Student: The target is a ParB-like nuclease domain-containing protein from Pseudomonadota.

Target sequence: MPTENQSHPPLISSQRHLDPETVRRKAQNFKVFVVRTVELELRGRRYRMLIDGHHNLSAARLVGAEPTWRGPAPKFDRLIRRTPPDEFERFMINNLTDSDWYFVETGEVVQELLPRA

Starting minibinder: SNVDEFEELMKELEERIEKKGRTPETDKVLEDLRKLFEKAKNGKITFDELNEEAYNIKIAAKAIDKKKIGHKEMQLVKKIALYLLMIHQEVQ

Computed backbone of the complex, before any changes:
């Protein structure tokens, strides 16, 4: 089946700016780096959305450690389940970023997730 | 509760703004967040209105001098918006 390989959904984040001292401290002192993601479809494409552990991910990568990947915390999971998917998508795109959404691996802005308001 | 978490986050944001020096623009952000909270808590706002008003507050906050509203303050605004959505959903 040469042509039906599924790409892993790209990791995206809404938090581009991290505190370097916090990253360094976690890299030095932590042995386990919990990172919470949720896989969801946004505007027709699937992503792994980084929802918690932004500094932990950066710290883990600084020391070459593999993050401990987890799903959403119970409260966030309930929000996802209770919010109509269209409303959740619109709110995430518009309101849960201090900048634009960006691809974690490349640092590039996710153009299709720019707010349209 | 989500209301308690909202209040804790608002207090933290207010303290950070106070430390950095209040301006009419930072006061407006705080006021608008609290007004939006009251509408959400009392069931007086639709999702479309919540989404648009929260966005407008975020954009207003981003436009403020970074010496007054920096990345940590913007993270608080983002987290407060999340709790406003949670409060809105509880009232539905």
């Amino acid at each position: 089946m040469p042509t039906e390989n599924q790409s892993h959904p790209p990791l995206i984040s809404s938090q581009r700016h991290l505190d370097p001292e916090t990253v360094r401290r976690k890299a030095q002192n932590f042995k386990v780096f919990v990172v919470r993601t949720v896989e969801l479809e946004l505007r027709g494409r699937r992503y792994r959305m980084l929802i918690d552990g932004h500094h932990n991910l950066s710290a883990a990568r600084l020391v070459g450690a593999e993050p401990t990947w987890r799903g959403p915390a119970p409260k966030f999971d309930r929000l996802i389940r209770r919010t109509p998917p269209d409303e959740f998508e619109r709110f995430m795109i518009n309101n849960l970023t201090d900048s634009d959404w960006y691809f974690v691996e490349t640092g590039e802005v996710v153009q299709e997730l720019l707010p349209r308001a | 509760s989500n209301v308690d978490e909202f209040e804790e986050l608002m207090k933290e944001l207010e303290e950070r703004i106070e430390k950095k020096g209040r301006t009419p623009e930072t006061d407006k952000v705080l006021e608008d967040l609290r007004k939006l909270f009251e509408k959400a808590k009392n069931g007086k706002i639709t999702f479309d209105e919540l989404n648009e008003e929260a966005y407008n507050i975020k954009i207003a906050a981003k436009a403020i001098d970074k010496k007054k509203i920096g990345h940590k303050e913007m993270q608080l605004v983002k987290k407060i918006a999340l709790y406003l959505l949670m409060i809105h959903q509880e009232v539905q």

All structures and outcomes here come from prediction rather than measurement. Does the binder mutation D48P gain or lose predicted affinity?

Tutor: It loses a great deal. D48, in helix 3, gives up a salt bridge to target R90, and binder F47 and L50 slip off target F91. Proline makes new contacts with target E87 and R90, but probably strains the helix.

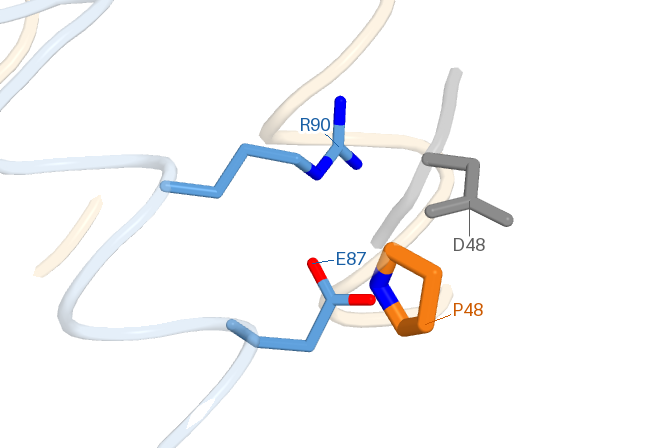
D48P beside target E87 and R90, with the old side chain gray, the new one orange and target residues blue. The close-ups each come from a single predicted structure, whose polar contacts are dashed; only those that persist from model to model count as bonds in the text.

Student: Can F47R/Y55F/K58L/L85V out-bind the parent sequence?

Tutor: No, it is predicted to fall far short, with no reliable binding pose. In the parent, F47 and helix 4's L85 rest on target F91, Y55 lies against target N94 and P115, and K58 hydrogen-bonds to that asparagine's backbone. No single mutation can be blamed.

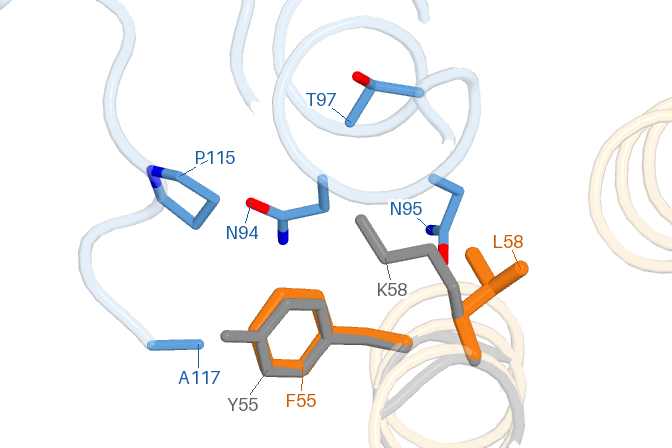
Y55F and K58L overlaid on the parent's pose, near target N94, N95 and P115.

Student: Is binding preserved in N2Y/N51R/K58H/H71Y?

Tutor: No, predicted binding drops sharply, and the placement is uncertain. The mutations replace hydrogen-bond partners of target K75, N95 and N94, respectively, plus a histidine touching target H17. Arginine may be too long for N51's place against target F91.

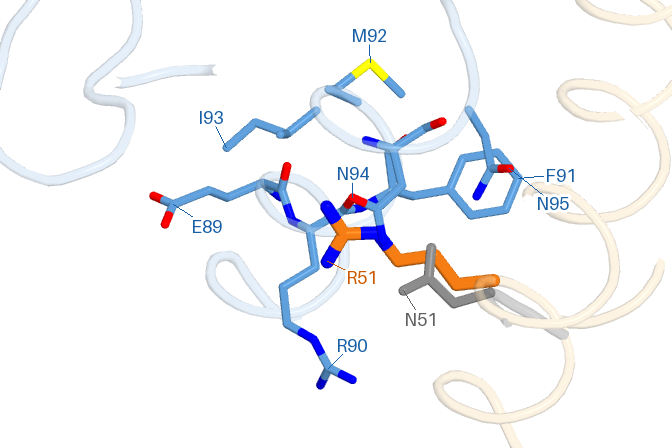
N51R overlaid on the parent's pose, near target F91, N94 and N95.

Student: Is D48Q/A54N/H71T/K78R an improvement?

Tutor: No, the prediction is a large step backward. N54 gains contact with target N95, and helix 4's R78 hydrogen-bonds to target Q15 and L96 instead of S14. But Q48 loses the salt bridge, T71 leaves target H17, and binder L50 and A81 leave target F91. The losses apparently outweigh the gains.

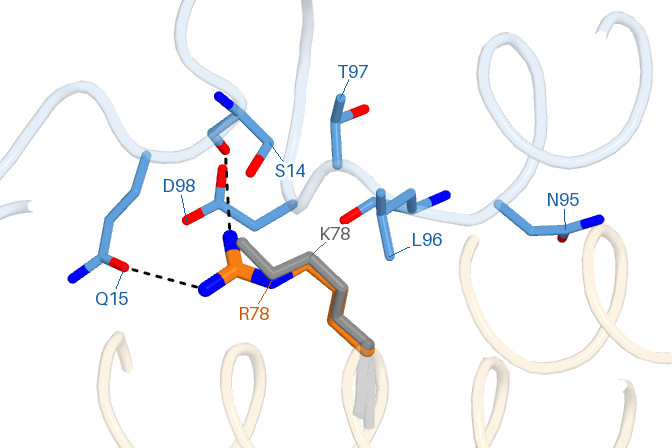
K78R with target S14, Q15, L96 and T97.

Student: How does D48E/Y55F/K58E/Y83E fare?

Tutor: It fares worse in the prediction, and the binder shifts. E83 gains a salt bridge to target K75, and F55 adds contact with target L96. However, E58 loses the hydrogen bond to target N94, and E48 sits near the like-charged target E87. Binder F47 and L50 again leave target F91, which may matter.

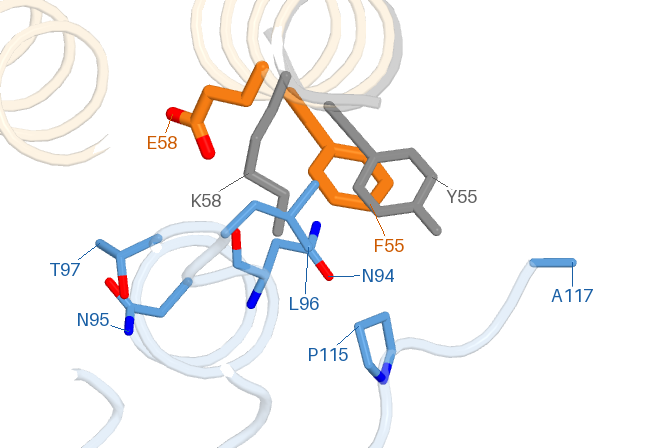
Y55F and K58E with target N94, N95, L96 and P115.

Student: After F47W/M74W/L82V/Y83K, does binding go down?

Tutor: Yes, predicted binding falls steeply, and no convincing pose emerges. M74 and Y83 only graze the target, but helix 4's L82 nestles against target F76, L79 and L96. Valine might leave a gap there, or tryptophan might crowd position 47.

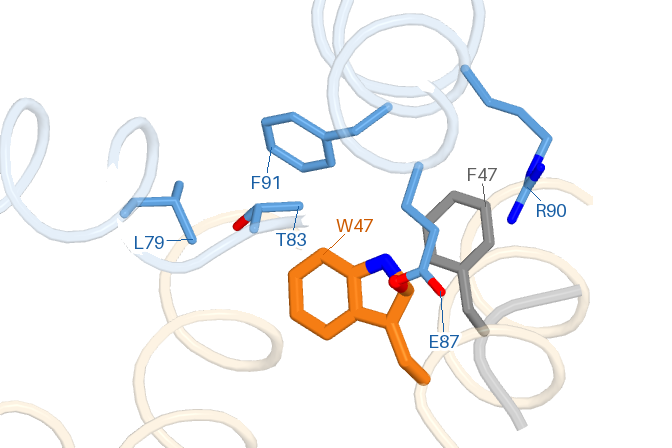
F47W with target E87, R90 and F91.

Student: Does F47H gain or lose affinity?

Tutor: It loses heavily in the prediction, with no dependable pose. This isolates F47, which lies against target E87, R90 and F91. Histidine's smaller, more polar ring probably covers that surface poorly.

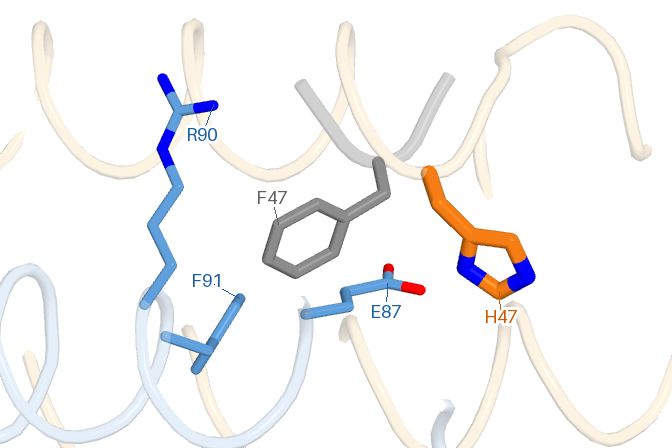
F47H with target E87, R90 and F91.

Student: Can E5A out-bind the parent sequence?

Tutor: No, a tie is predicted. E5, in helix 1, only brushes target K75, and alanine makes no lasting contact, so this charge seems dispensable.

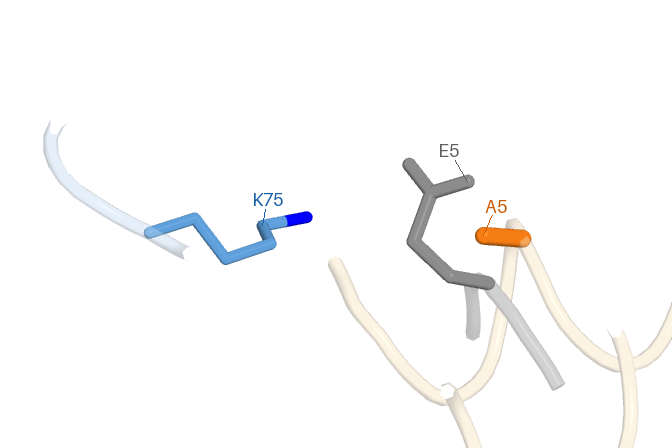
E5A near target K75.

Student: Is binding preserved in L50R/Y55W/A81L/L82V?

Tutor: No, predicted binding is greatly reduced, and the pose is unresolved. L50 and A81 both touch target F91 in the parent, so this puts charge and bulk beside a hydrophobic contact. It also enlarges Y55 and shortens L82, leaving the cause open.

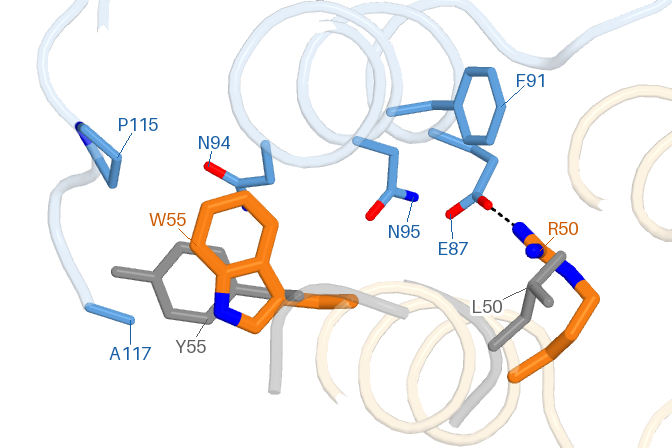
Y55W and L50R with target F91, N94, N95 and P115.

Student: Is F47N/K58E/K62L/M86L an improvement?

Tutor: No, it is predicted to be far worse, without a trustworthy pose. K62 scarcely reaches the target, whereas M86 touches target K75 and L79, and K58 bonds to target N94. Given the histidine result, losing F47's ring could be enough, though it isn't isolated here.

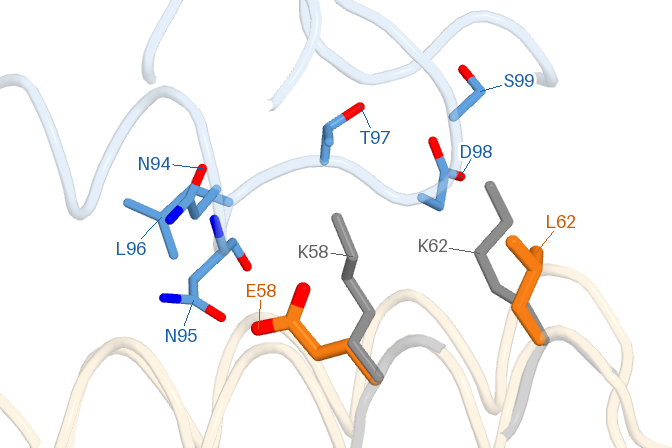
K62L and K58E overlaid on the parent's pose, near target N94, D98 and S99.

Student: How does M86Y fare?

Tutor: It fares better in the prediction and becomes the parent sequence. Like methionine, this helix 4 tyrosine lies against target K75 and L79, perhaps covering their nonpolar carbons more fully. Elsewhere, binder N51 gains a hydrogen bond to target N94 and binder M74 settles against target D98, while binder Q89 leaves target T83.

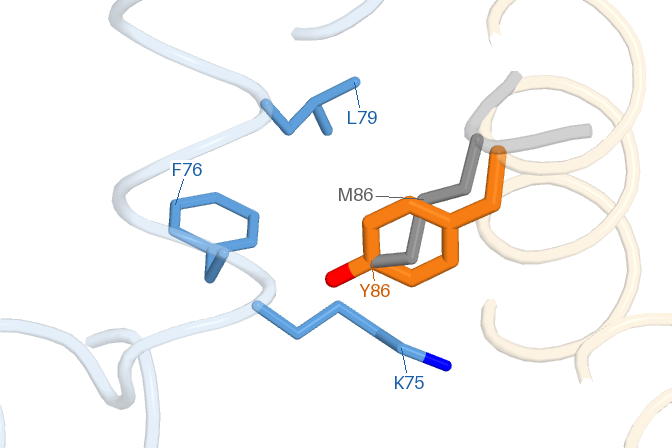
M86Y with target K75, F76 and L79.

Student: After E52Q, does binding go down?

Tutor: No, predicted binding stays level. Neither side chain at this helix 3 position holds a contact, though binder K62 comes off target S99. The parent keeps E52.

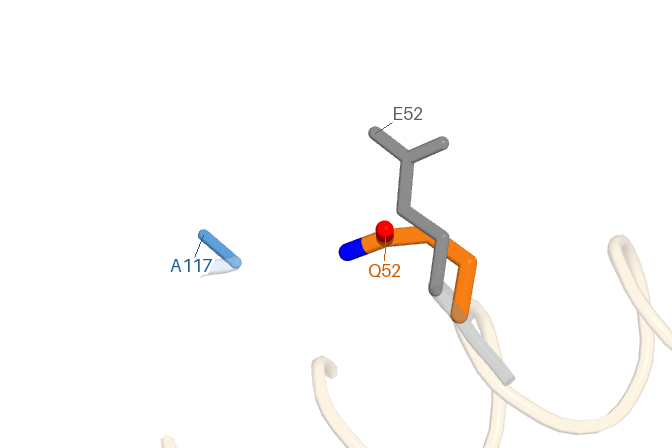
E52Q with target A117.

Student: Does F47Y/E52Q/L85M/Q89V gain or lose affinity?

Tutor: It gains predicted affinity, and all four mutations join the parent sequence. Y47 leaves target R90 and F91, lying against target T83, P84 and E87 and hydrogen-bonding to target R82's backbone. Q52 now bonds to target R90. M85 keeps leucine's contacts with target L79 and F91, while V89 rests on target R78, L79 and R82, where glutamine made only glancing contact. Binder N51 also trades its bond to target N94 for bonds to target E87. E52Q alone was neutral, and the credit can't be divided.

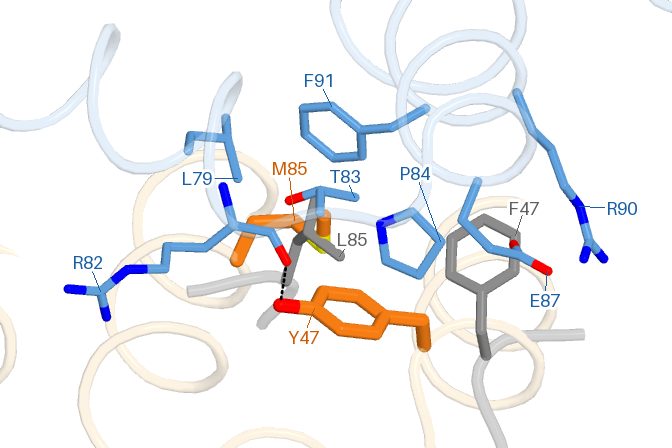
F47Y and L85M with target L79, R82, T83, P84, E87 and F91.

Student: Can Q52K out-bind the parent sequence?

Tutor: No, they are predicted to tie, and Q52 stays. Lysine loses the hydrogen bond to target R90, suggesting that bond contributes little.

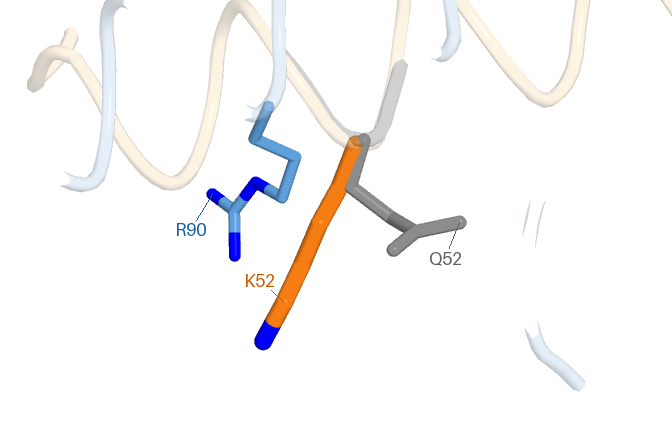
Q52K near target R90.

Student: Is binding preserved in N51D?

Tutor: No, predicted binding is much reduced. N51, in helix 3, hydrogen-bonds to target E87 and N95 and to the backbones of target E87 and F91. Aspartate keeps the N95 bonds and gains a salt bridge to target R90, but loses the other hydrogen bonds, and binder Y47 lets go of target R82 and P84. The site probably needs the amide as a donor, and a negative charge may repel target E87.

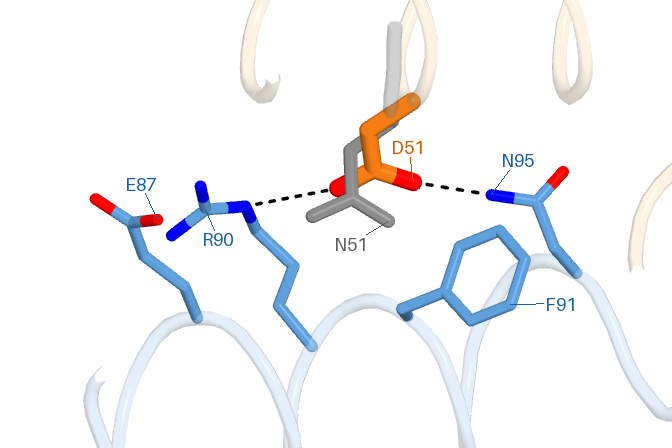
N51D with target E87, R90, F91 and N95.

Student: Is A81F an improvement?

Tutor: No, it is predicted to be on par, so A81 stays. The helix 4 alanine touches target F91, while phenylalanine meets target N95 instead, and binder N51 loses its bond to target F91's backbone. The bulk seems tolerated without benefit.

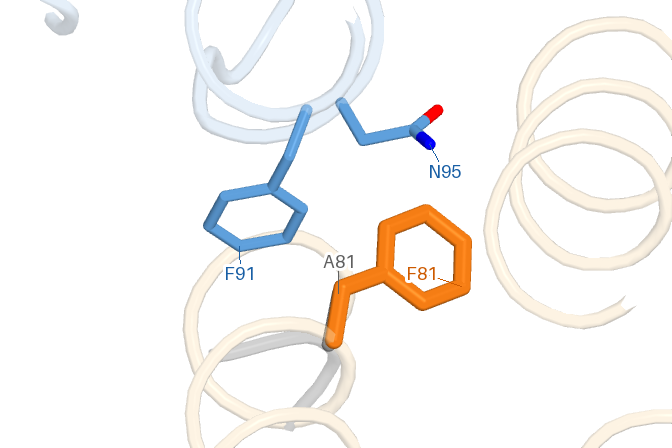
A81F with target F91 and N95.

Student: Which design is best overall?

Tutor: The one carrying F47Y/E52Q/L85M/M86Y/Q89V, predicted to bind far better than the start, with a confidently modelled interface.

Final sequence: SNVDEFEELMKELEERIEKKGRTPETDKVLEDLRKLFEKAKNGKITYDELNQEAYNIKIAAKAIDKKKIGHKEMQLVKKIALYLMYIHVEVQ

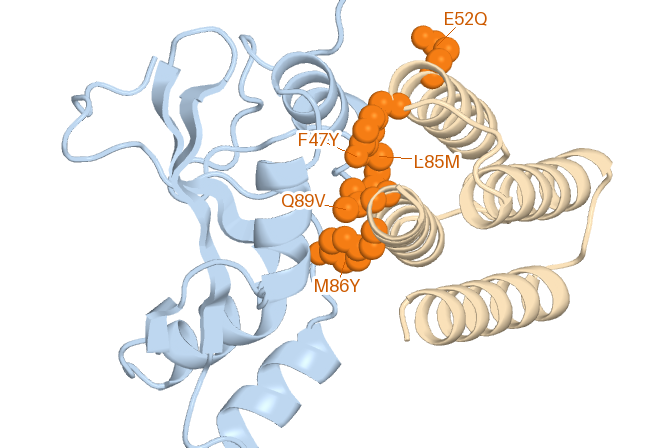
The final complex, with the target pale blue, the binder pale orange and side chains that differ from the start as orange spheres.

Student: What does this target want from a binder?

Tutor: The predictions favor nonpolar coverage of target F76, L79, F91 and L96 by helix 4, using binder L82, M85, Y86 and V89. Of these, only Y86 shows a benefit on its own. In helix 3, they favor phenylalanine or tyrosine at 47 and a neutral, hydrogen-bonding asparagine at 51.

Around that core, the best model retains binder D48 paired with target R90, binder Y55 and K58 at target N94, and binder K78 bonded to target S14 and Q15. Binder positions 5, 52 and 81 tolerate the substitutions tried.

The predictions argue against histidine at 47, proline at 48 and aspartate at 51. Valine at 82 and replacements of K58 appear only in losing combinations, so they are suspect rather than individually excluded.